User: The target is a TIGR01244 family phosphatase from Oceanospirillales.

Target sequence: MKYQALSPRYAVAPQIEPQDVTTIKSDGFSIVICNRPDGEVDGQPSADSIRAACEEAGLTFEFCPMTGPNADPADVARLRELLQGESKIFAYCRTGNRSSVFYQLAQE

Starting antibody Fv, numbered sequentially along each chain: VH: QVQLVQSGSELKKPGASVKVSCKASGYTFTSSIMHWVRQAPGQGLEWMGWINTYDGDPTYADDFKGRFVFSLDTSVSTAYLQISSLKAEDTAVYYCARLSGSTLQFAYWGQGTLVTVSS VL: DIVMTQSPLSLPVTPGEPASISCKSSQSDLADFDGVSLLAWYLQKPGQSPQLLIYWADKRASGVPDRFSGSGSGTDFTLKISRVEAEDVGVYYCKQGVLFTAFGQGTKLEIK

The two are predicted to dock like this:
């Protein structure tokens, strides 16, 4: 599974599968963020299937869907809060691009 | 309001080192990424990479892995670009730049620092 | 890696006439942003730092005159100046991407 670190505590990735969550945990991440709305393409794993895998592995899951380059202000505020802590965050969407924009929005 | 003020021009010999500074004001320095952009004389803009200002973790574009080092002093809201083993081809203007959240583009630029490397 | 290709690289213009600059990207970002292209145009006037003109392909940055307009989507983009003025002289760059990004080669606009 391939991902790109933007900082020591924030990484972005394309769409993951539920079975990827064990690798995410073993790499030291404790929070998973989904920036991808459900149903963008056929066969897309649902956010709830990833949430379930995260919960089984003891990871926190945050659903922060983005359809464009904007995010819900509450979701951005939540990411700012998480970035103040020590947890490693793994954010995904279709390609990682929305997850990288999400990080940039939290820098304001 | 947001300002990026860079250190003055430098004249260096090949093999020396240089450290360019970029002092930020008008925002929370540790909550933003600082980018560096190079422009050789008569040439276009080249993105060099960025540094996370919270923890100092740098990311370099492929052509800038090696002699180019990004660093910080958060106590004075300042980012640094250090170039070691200077070569004549390092002669360029070096800019610091910051994205804005409203545009997701480089809305804020330093004034540039000319580094000249010659015998 | 993103590769941005601009044309023309040199653009002499008579004052008061329109100008058009093309930018082509090696890849599209439309699928990630609900049909929004994160494409920017910058102007670097002689002796100055670059300044943002256009963001998201067609939106003017604050303070940019309405004679500047951007258009296009996917991989093909255009900057237009409806009536070139003397203060428009400089080098125009397109850029795609946010944190991992690339500039075009630049288009030098001159008054002839």
């Amino acid at each position: 599974m391939k991902y790109q670190a933007l900082s020591p505590r924030y990484a972005v990735a394309p769409q993951i599968e539920p079975q990827d969550v064990t690798t995410i945990k073993s790499d030291g991440f404790s929070i998973v963020i989904c920036n991808r709305p459900d149903g963008e393409v056929d066969g897309q794993p649902s956010a709830d299937s990833i949430r379930a895998a995260c919960e089984e592995a003891g990871l926190t899951f945050e659903f922060c869907p983005m359809t464009g380059p904007n995010a819900d202000p509450a979701d951005v505020a939540r990411l700012r809060e998480l970035l103040q802590g020590e947890s490693k965050i793994f954010a995904y969407c279709r390609t990682g691009n929305r997850s990288s924009v999400f990080y940039q929005l939290a820098q304001e | 309001q947001v300002q990026l003020v860079q250190s003055g021009s430098e004249l260096k010999k090949p093999g020396a080192s240089v450290k360019v500074s970029c002092k930020a004001s008008g925002y929370t320095f540790t909550s933003s990424i600082m980018h560096w952009v190079r422009q050789a004389p008569g040439q276009g803009l080249e993105w060099m990479g960025w540094i996370n200002t919270y923890d100092g973790d740098p990311t370099y574009a492929d052509d800038f892995k090696g002699r180019f080092v990004f660093s910080l002093d958060t106590s004075v809201s300042t980012a640094y670009l250090q170039i070691s083993s200077l070569k004549a081809e390092d002669t360029a203007v070096y800019y610091c730049a910051r994205l804005s959240g409203s545009t997701l583009q480089f809305a804020y630029w330093g004034q540039g620092t000319l580094v000249t490397v010659s015998s | 890696d993103i590769v941005m290709t601009q044309s023309p690289l040199s653009l002499p213009v008579t004052p008061g006439e329109p100008a058009s600059i093309s930018c082509k990207s090696s890849q599209s970002d439309l699928a990630d942003f609900d049909g929004v292209s994160l494409l920017a145009w910058y102007l670097q006037k002689p002796g100055q730092s670059p300044q943002l003109l256009i963001y998201w392909a067609d939106k003017r940055a604050s303070g940019v005159p309405d004679r500047f307009s951007g258009s296009g989507s996917g991989t093909d983009f255009t900057l237009k100046i409806s009536r070139v003025e003397a203060e428009d002289v400089g080098v125009y760059y397109c850029k795609q991407g946010v944190l991992f990004t690339a500039f075009g080669q630049g288009t030098k606009l001159e008054i002839k």

Reply: All structures and effects on binding here are inferred by computation, not observed in experiments.

User: The first trial is VH S32P with VL V36I. VH Ser32 grazes the target's Gln107, and VL Val36 rests on its Pro69. Is the pair predicted to strengthen or weaken the complex?

Reply: To weaken it. The variant has no reliable pose, so its contacts are unknown. Proline may distort CDR-H1, but this trial alone cannot separate the substitutions. The starting design remains the parent.

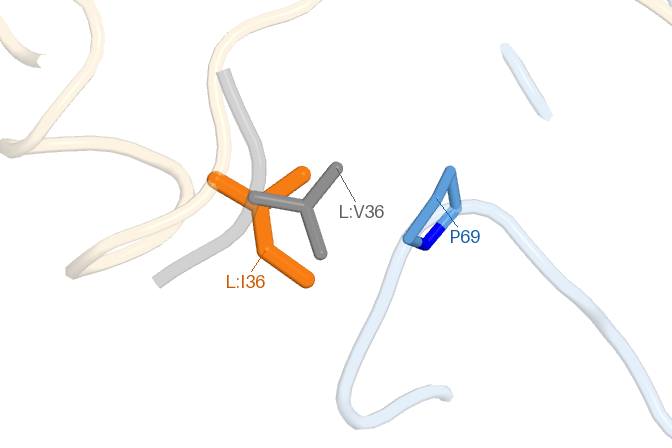
VL V36I on the parent's pose near Pro69, with the old side chain gray, the new one orange and target residues blue. Dashes in these pictures mark polar contacts in a single prediction; some don't hold up in repeat predictions, and the text doesn't count them.

User: Next is VH S32I/Y54P. Ser32 brushes the target's Gln107, and Tyr54 its Arg9 and Gln84. True or false: the pair makes a weaker predicted binder.

Reply: True, and the parent stays. No dependable pose emerges. Neither old residue makes much contact, so the cost may lie in loop shape, through crowding by isoleucine or proline's constrained backbone.

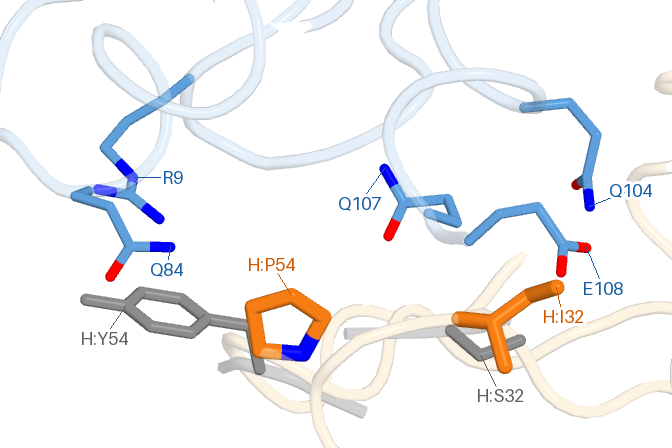
VH S32I/Y54P on the parent's pose, with target Arg9, Gln84, Gln104, Gln107 and Glu108.

User: VH Asp55 lies against the target's Pro8. Does D55K reduce the predicted affinity?

Reply: Yes, it does, and it is dropped. The variant cannot be placed with confidence. The target's Arg9 is next to Pro8, so turning a negative charge positive here plausibly brings repulsion.

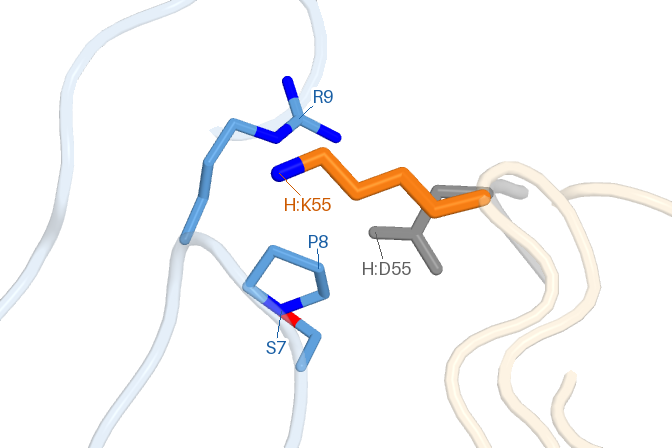
VH D55K on the parent's pose, beside target Ser7, Pro8 and Arg9.

User: VL Asp32 forms a salt bridge with the target's Arg94, hydrogen-bonds to Thr95 and Asn97, and has a backbone hydrogen bond with Arg98. Does the modelling say VL D32Y favours binding or disfavours it?

Reply: It disfavours it heavily, leaving no trustworthy pose, so the parent stands. A small carboxylate suits this cluster of positive charges and hydrogen-bond donors. Tyrosine is neutral and probably too bulky to take its place.

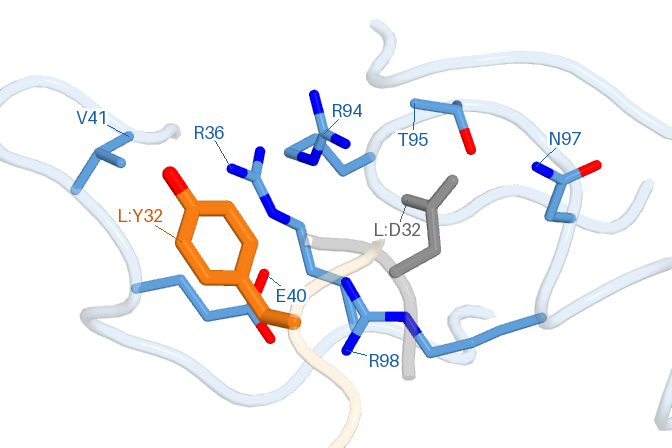
VL D32Y among target Arg36, Glu40, Val41, Arg94, Thr95, Asn97 and Arg98.

User: VH Leu99 sits against the target's Gln104, and VL Leu99 against its Leu6. Frankly, is VH L99Q with VL L99Y bad news for predicted binding?

Reply: Yes, it suffers badly, and both leucines stay. The pose is unresolved. Glutamine makes one nonpolar contact polar and tyrosine enlarges the other, so either could spoil the fit.

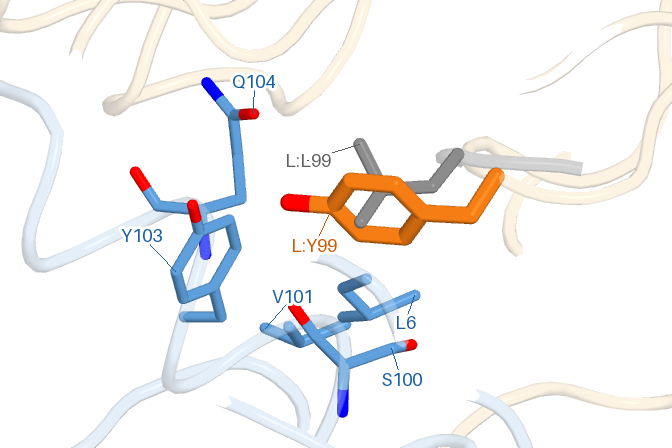
VL L99Y on the parent's pose, with target Leu6, Ser100, Val101, Tyr103 and Gln104.

User: Now VH S31R/Y54R. Ser31 only skims the target's Gln107 and Glu108, and Tyr54 its Arg9 and Gln84. Should this strengthen or weaken the modelled complex?

Reply: It strengthens it, and the variant becomes the parent. VH Arg31 still only skims the same two residues, while VH Arg54 comes close to the like charge of the target's Arg9. These contacts do not explain the gain, and neither arginine can be credited alone.

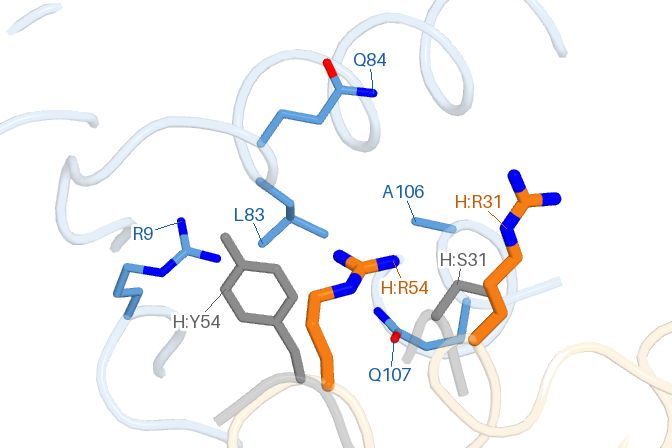
VH S31R/Y54R near target Arg9, Leu83, Gln84, Ala106 and Gln107.

User: Take VL D32R/F100L. Asp32 holds its polar network around the target's Arg94, and Phe100 covers its Gln4 and Leu6. True or false: predicted binding becomes weaker.

Reply: True, much weaker, so neither is kept. There is no credible pose. The new arginine would face the target's Arg94 and Arg98, which probably repel it, and leucine offers less surface than phenylalanine. Their shares of the loss are unknown.

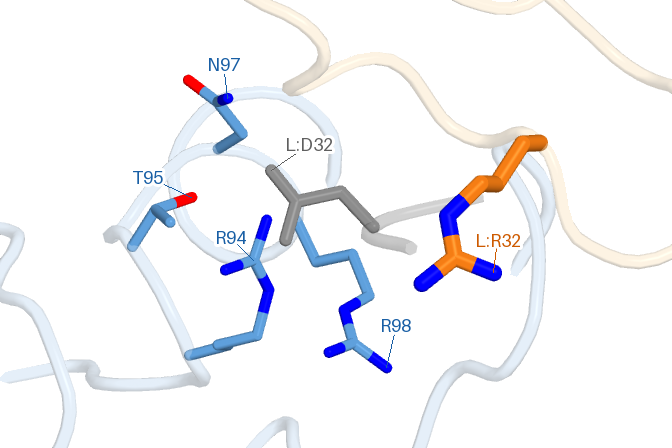
VL D32R on the parent's pose, facing target Arg94, Thr95, Asn97 and Arg98.

User: VL Val36 rests on the target's Pro69. Does V36I on its own reduce the computed affinity?

Reply: No, it leaves it about as it is, and the parent is unchanged. Isoleucine makes the same contact, so its extra carbon appears to add little. This points toward VH S32P as the trouble in the first trial, though the parent was different then.

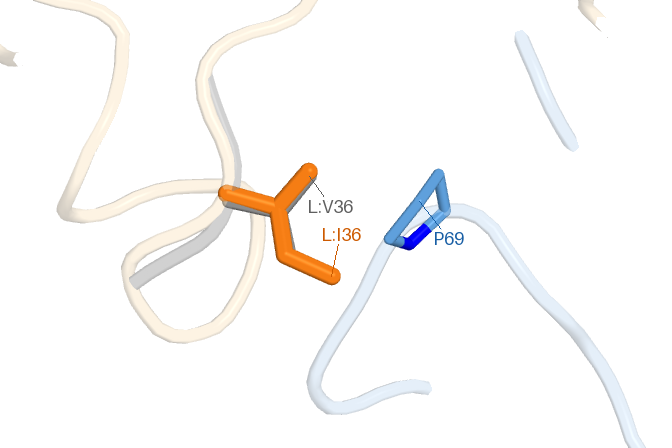
VL V36I beside target Pro69.

User: VH Ile33 nestles against the target's Tyr103 and Gln107. Is I33Y expected to favour binding or disfavour it?

Reply: To disfavour it strongly, so isoleucine stays. No convincing pose is found. The space beside the target's helix probably accommodates a compact branched side chain but not a long aromatic one.

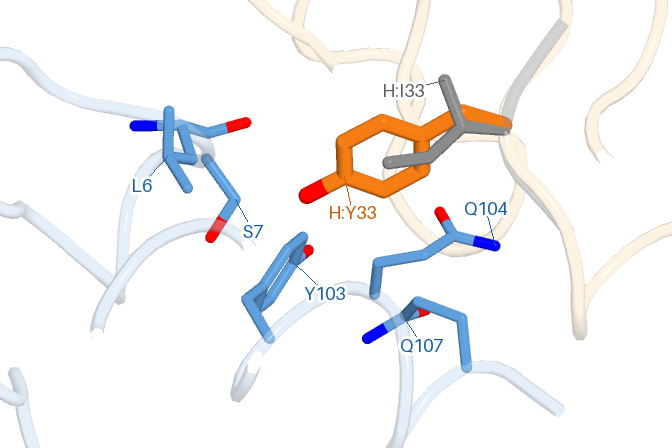
VH I33Y on the parent's pose, with target Leu6, Ser7, Tyr103, Gln104 and Gln107.

User: Consider VL D32N/F100M. Asp32 pairs with the target's Arg94 and bonds to its neighbours, while Phe100 lies over its Gln4 and Leu6. Is that bad news for modelled binding?

Reply: Yes, very bad, and the pair is discarded. Again the pose is uncertain. Asparagine keeps aspartate's shape without its charge, which suggests the charge matters, although losing the ring of VL Phe100 could also be responsible.

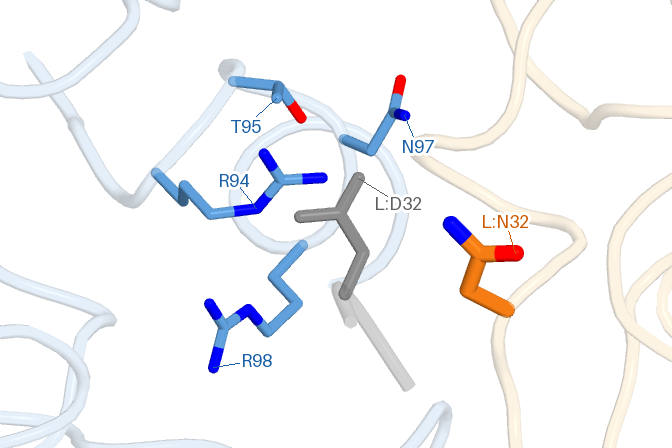
VL D32N on the parent's pose, with target Arg94, Thr95, Asn97 and Arg98.

User: VH Gly101 makes only glancing contact with the target's Leu105 and Glu108. Does G101N strengthen or weaken the predicted complex?

Reply: It strengthens it greatly and gives a new parent. VH Asn101 hydrogen-bonds to the target's Gln104 and to the backbone of Leu105 and Gln107, and packs against Leu105. Its amide can both donate and accept hydrogen bonds, which likely suits the exposed backbone where this helix ends.

Elsewhere, VH Arg31 gains a backbone-to-backbone hydrogen bond with the target's Glu108, and VH Arg54 bonds to the backbone of its Leu83.

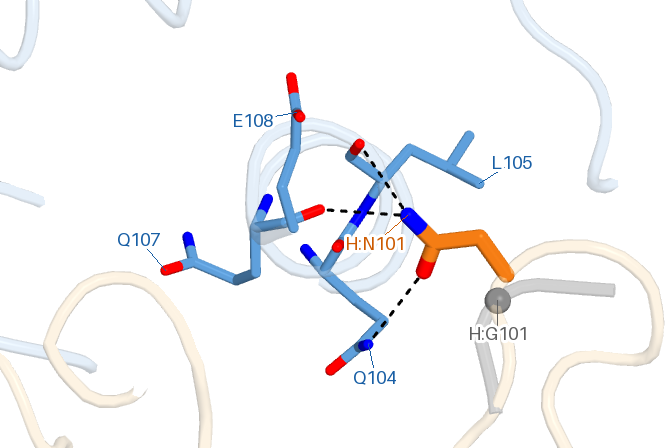
VH G101N with target Gln104, Leu105, Gln107 and Glu108.

User: VL Asp34 leans on the target's Thr67. True or false: D34S makes a weaker binder in the predictions.

Reply: True, far weaker, and it is not carried forward. Serine has no stable contact with the target, and VH Arg54 loses its bond to the target's Leu83. Serine may be too short to keep CDR-L1 seated against Thr67.

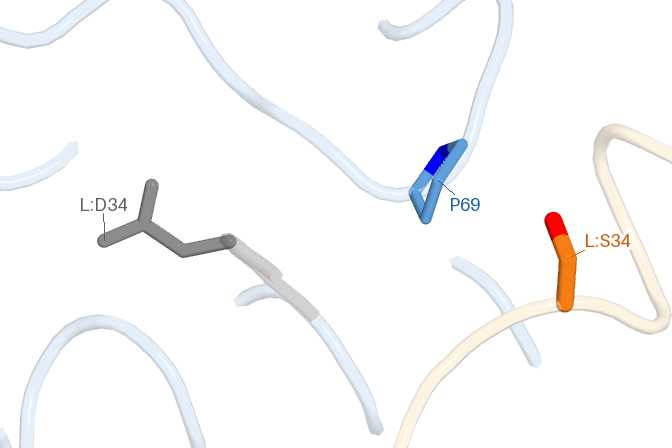
VL D34S near target Pro69, with the parent laid onto the variant's pose.

User: Next comes VH N52F with VL D34T. VH Asn52 hydrogen-bonds to the target's Tyr103, and VL Asp34 touches its Thr67. Do they reduce the expected affinity?

Reply: Yes, sharply, so the parent holds. VH Phe52 packs on the target's Ser7 without the hydrogen bond, VL Thr34 makes no lasting contact, and the pose shifts.

VL Asp32 gains a salt bridge with the target's Arg98, and VL Phe100 a backbone hydrogen bond with Asn97. However, VH Arg31, Arg54 and Leu99 lose contacts with the target's Glu108, Leu83 and Gln104, respectively. Threonine may fall short as serine does, but the bulky phenylalanine could contribute too.

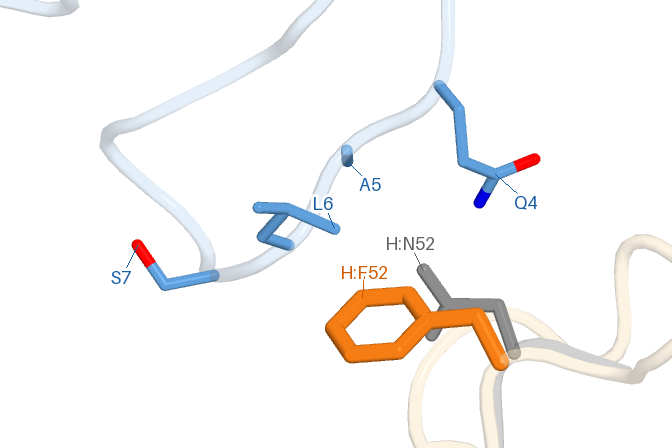
VH N52F with target Gln4, Ala5, Leu6 and Ser7, the parent laid onto the variant's pose.

User: What about VH N52E with VL A31E? VH Asn52 bonds to the target's Tyr103, and VL Ala31 touches its Arg94. Is binding predicted to be favoured or disfavoured?

Reply: Favoured, and this becomes the parent. VL Glu31 keeps the contact with the target's Arg94 and adds a salt bridge to it. VH Glu52 gives up the Tyr103 bond and rests on the target's Ser7. VH Thr28 now meets the target's Glu108, and VH Arg54 bonds to the backbone of Gly85.

A second carboxylate at Arg94 is an appealing explanation, but neither substitution is tested alone. The Tyr103 bond, at least, seems dispensable.

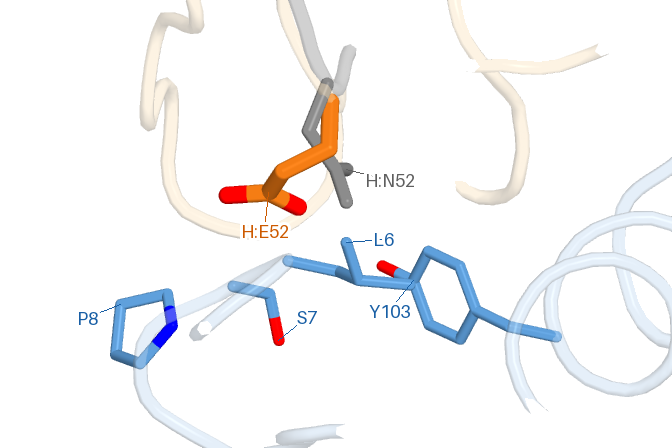
VH N52E with target Leu6, Ser7, Pro8 and Tyr103.

User: Now VH D57W with VL D34E. VH Asp57 touches the target's Pro8, and VL Asp34 packs on its Thr67 with a hydrogen bond between their backbones. Honestly, is this bad news for computed binding?

Reply: No, it is neutral news, and the parent stays. VH Trp57 spreads over the target's Ala5 through Pro8, and VL Glu34 preserves both Thr67 interactions, while VH Thr28 loses touch with the target's Glu108. More contact brings no clear net gain, perhaps because the changes offset each other.

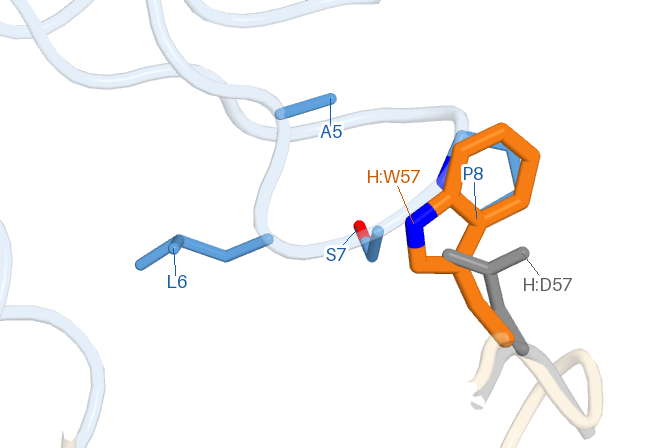
VH D57W over target Ala5, Leu6, Ser7 and Pro8.

User: Take VH L99I with VL D34I. VH Leu99 lies against the target's Gln104, and VL Asp34 has those two interactions with its Thr67. Does the pair strengthen or weaken the modelled complex?

Reply: It does neither, and is not adopted. VH Ile99 keeps the Gln104 contact. VL Ile34 lacks the backbone bond but packs against the target's Thr67, Gly68 and Arg98, while VL Asp32 loses its salt bridge with Arg94. The extra packing may compensate. VL position 34 therefore seems to need enough side chain to reach Thr67 more than it needs a charge.

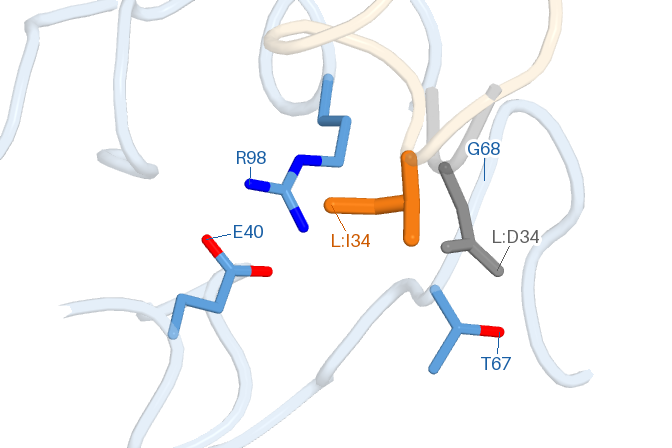
VL D34I with target Glu40, Thr67, Gly68 and Arg98.

User: Which design is best overall, and what does this target want from a binder?

Reply: The best carries VH S31R/N52E/Y54R/G101N and VL A31E. It is predicted to bind far better than the start, with a confidently modelled interface.

Its sequence: VH: QVQLVQSGSELKKPGASVKVSCKASGYTFTRSIMHWVRQAPGQGLEWMGWIETRDGDPTYADDFKGRFVFSLDTSVSTAYLQISSLKAEDTAVYYCARLSNSTLQFAYWGQGTLVTVSS VL: DIVMTQSPLSLPVTPGEPASISCKSSQSDLEDFDGVSLLAWYLQKPGQSPQLLIYWADKRASGVPDRFSGSGSGTDFTLKISRVEAEDVGVYYCKQGVLFTAFGQGTKLEIK

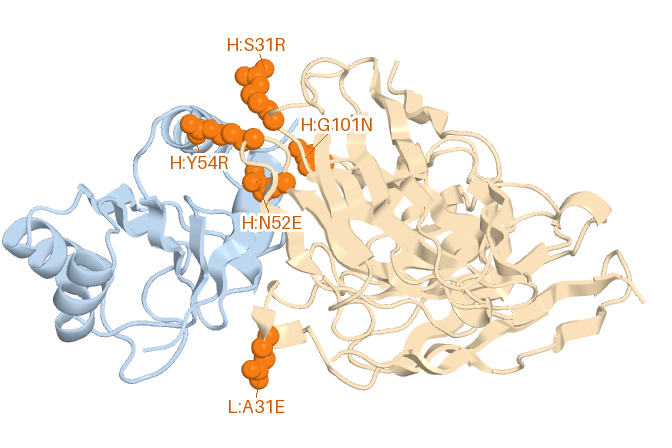
The whole final complex, with the target pale blue, the binder pale orange and the side chains that differ from the start as orange spheres.

The predictions favour acidic residues at VL 31 and 32, facing the target's Arg94; every variant replacing VL Asp32 fares far worse. Alongside, VL Phe33, Val36, Leu38 and Trp56 surround the target's Pro69 with nonpolar surface. VL 34 suits aspartate and appears to tolerate glutamate or isoleucine.

At the target's C-terminal end, they favour asparagine at VH 101, the clearest single gain, with VH Thr28 and Arg31 holding Glu108. Compact nonpolar residues at VH 33 and 99 fit against the target's Tyr103 and Gln104, while VH Trp50 and VL Phe100 cover its Leu6. In the final model, VH Asp55 forms a salt bridge with the target's Arg9, and VH Arg54 with its Glu86.

The predictions argue against lysine at VH 55, tyrosine at VH 33, serine at VL 34 and losing the acid at VL 32. On the less certain evidence of paired substitutions, they also discourage threonine at VL 34, proline in CDR-H1 or CDR-H2, and polar or bulky replacements for either Leu99.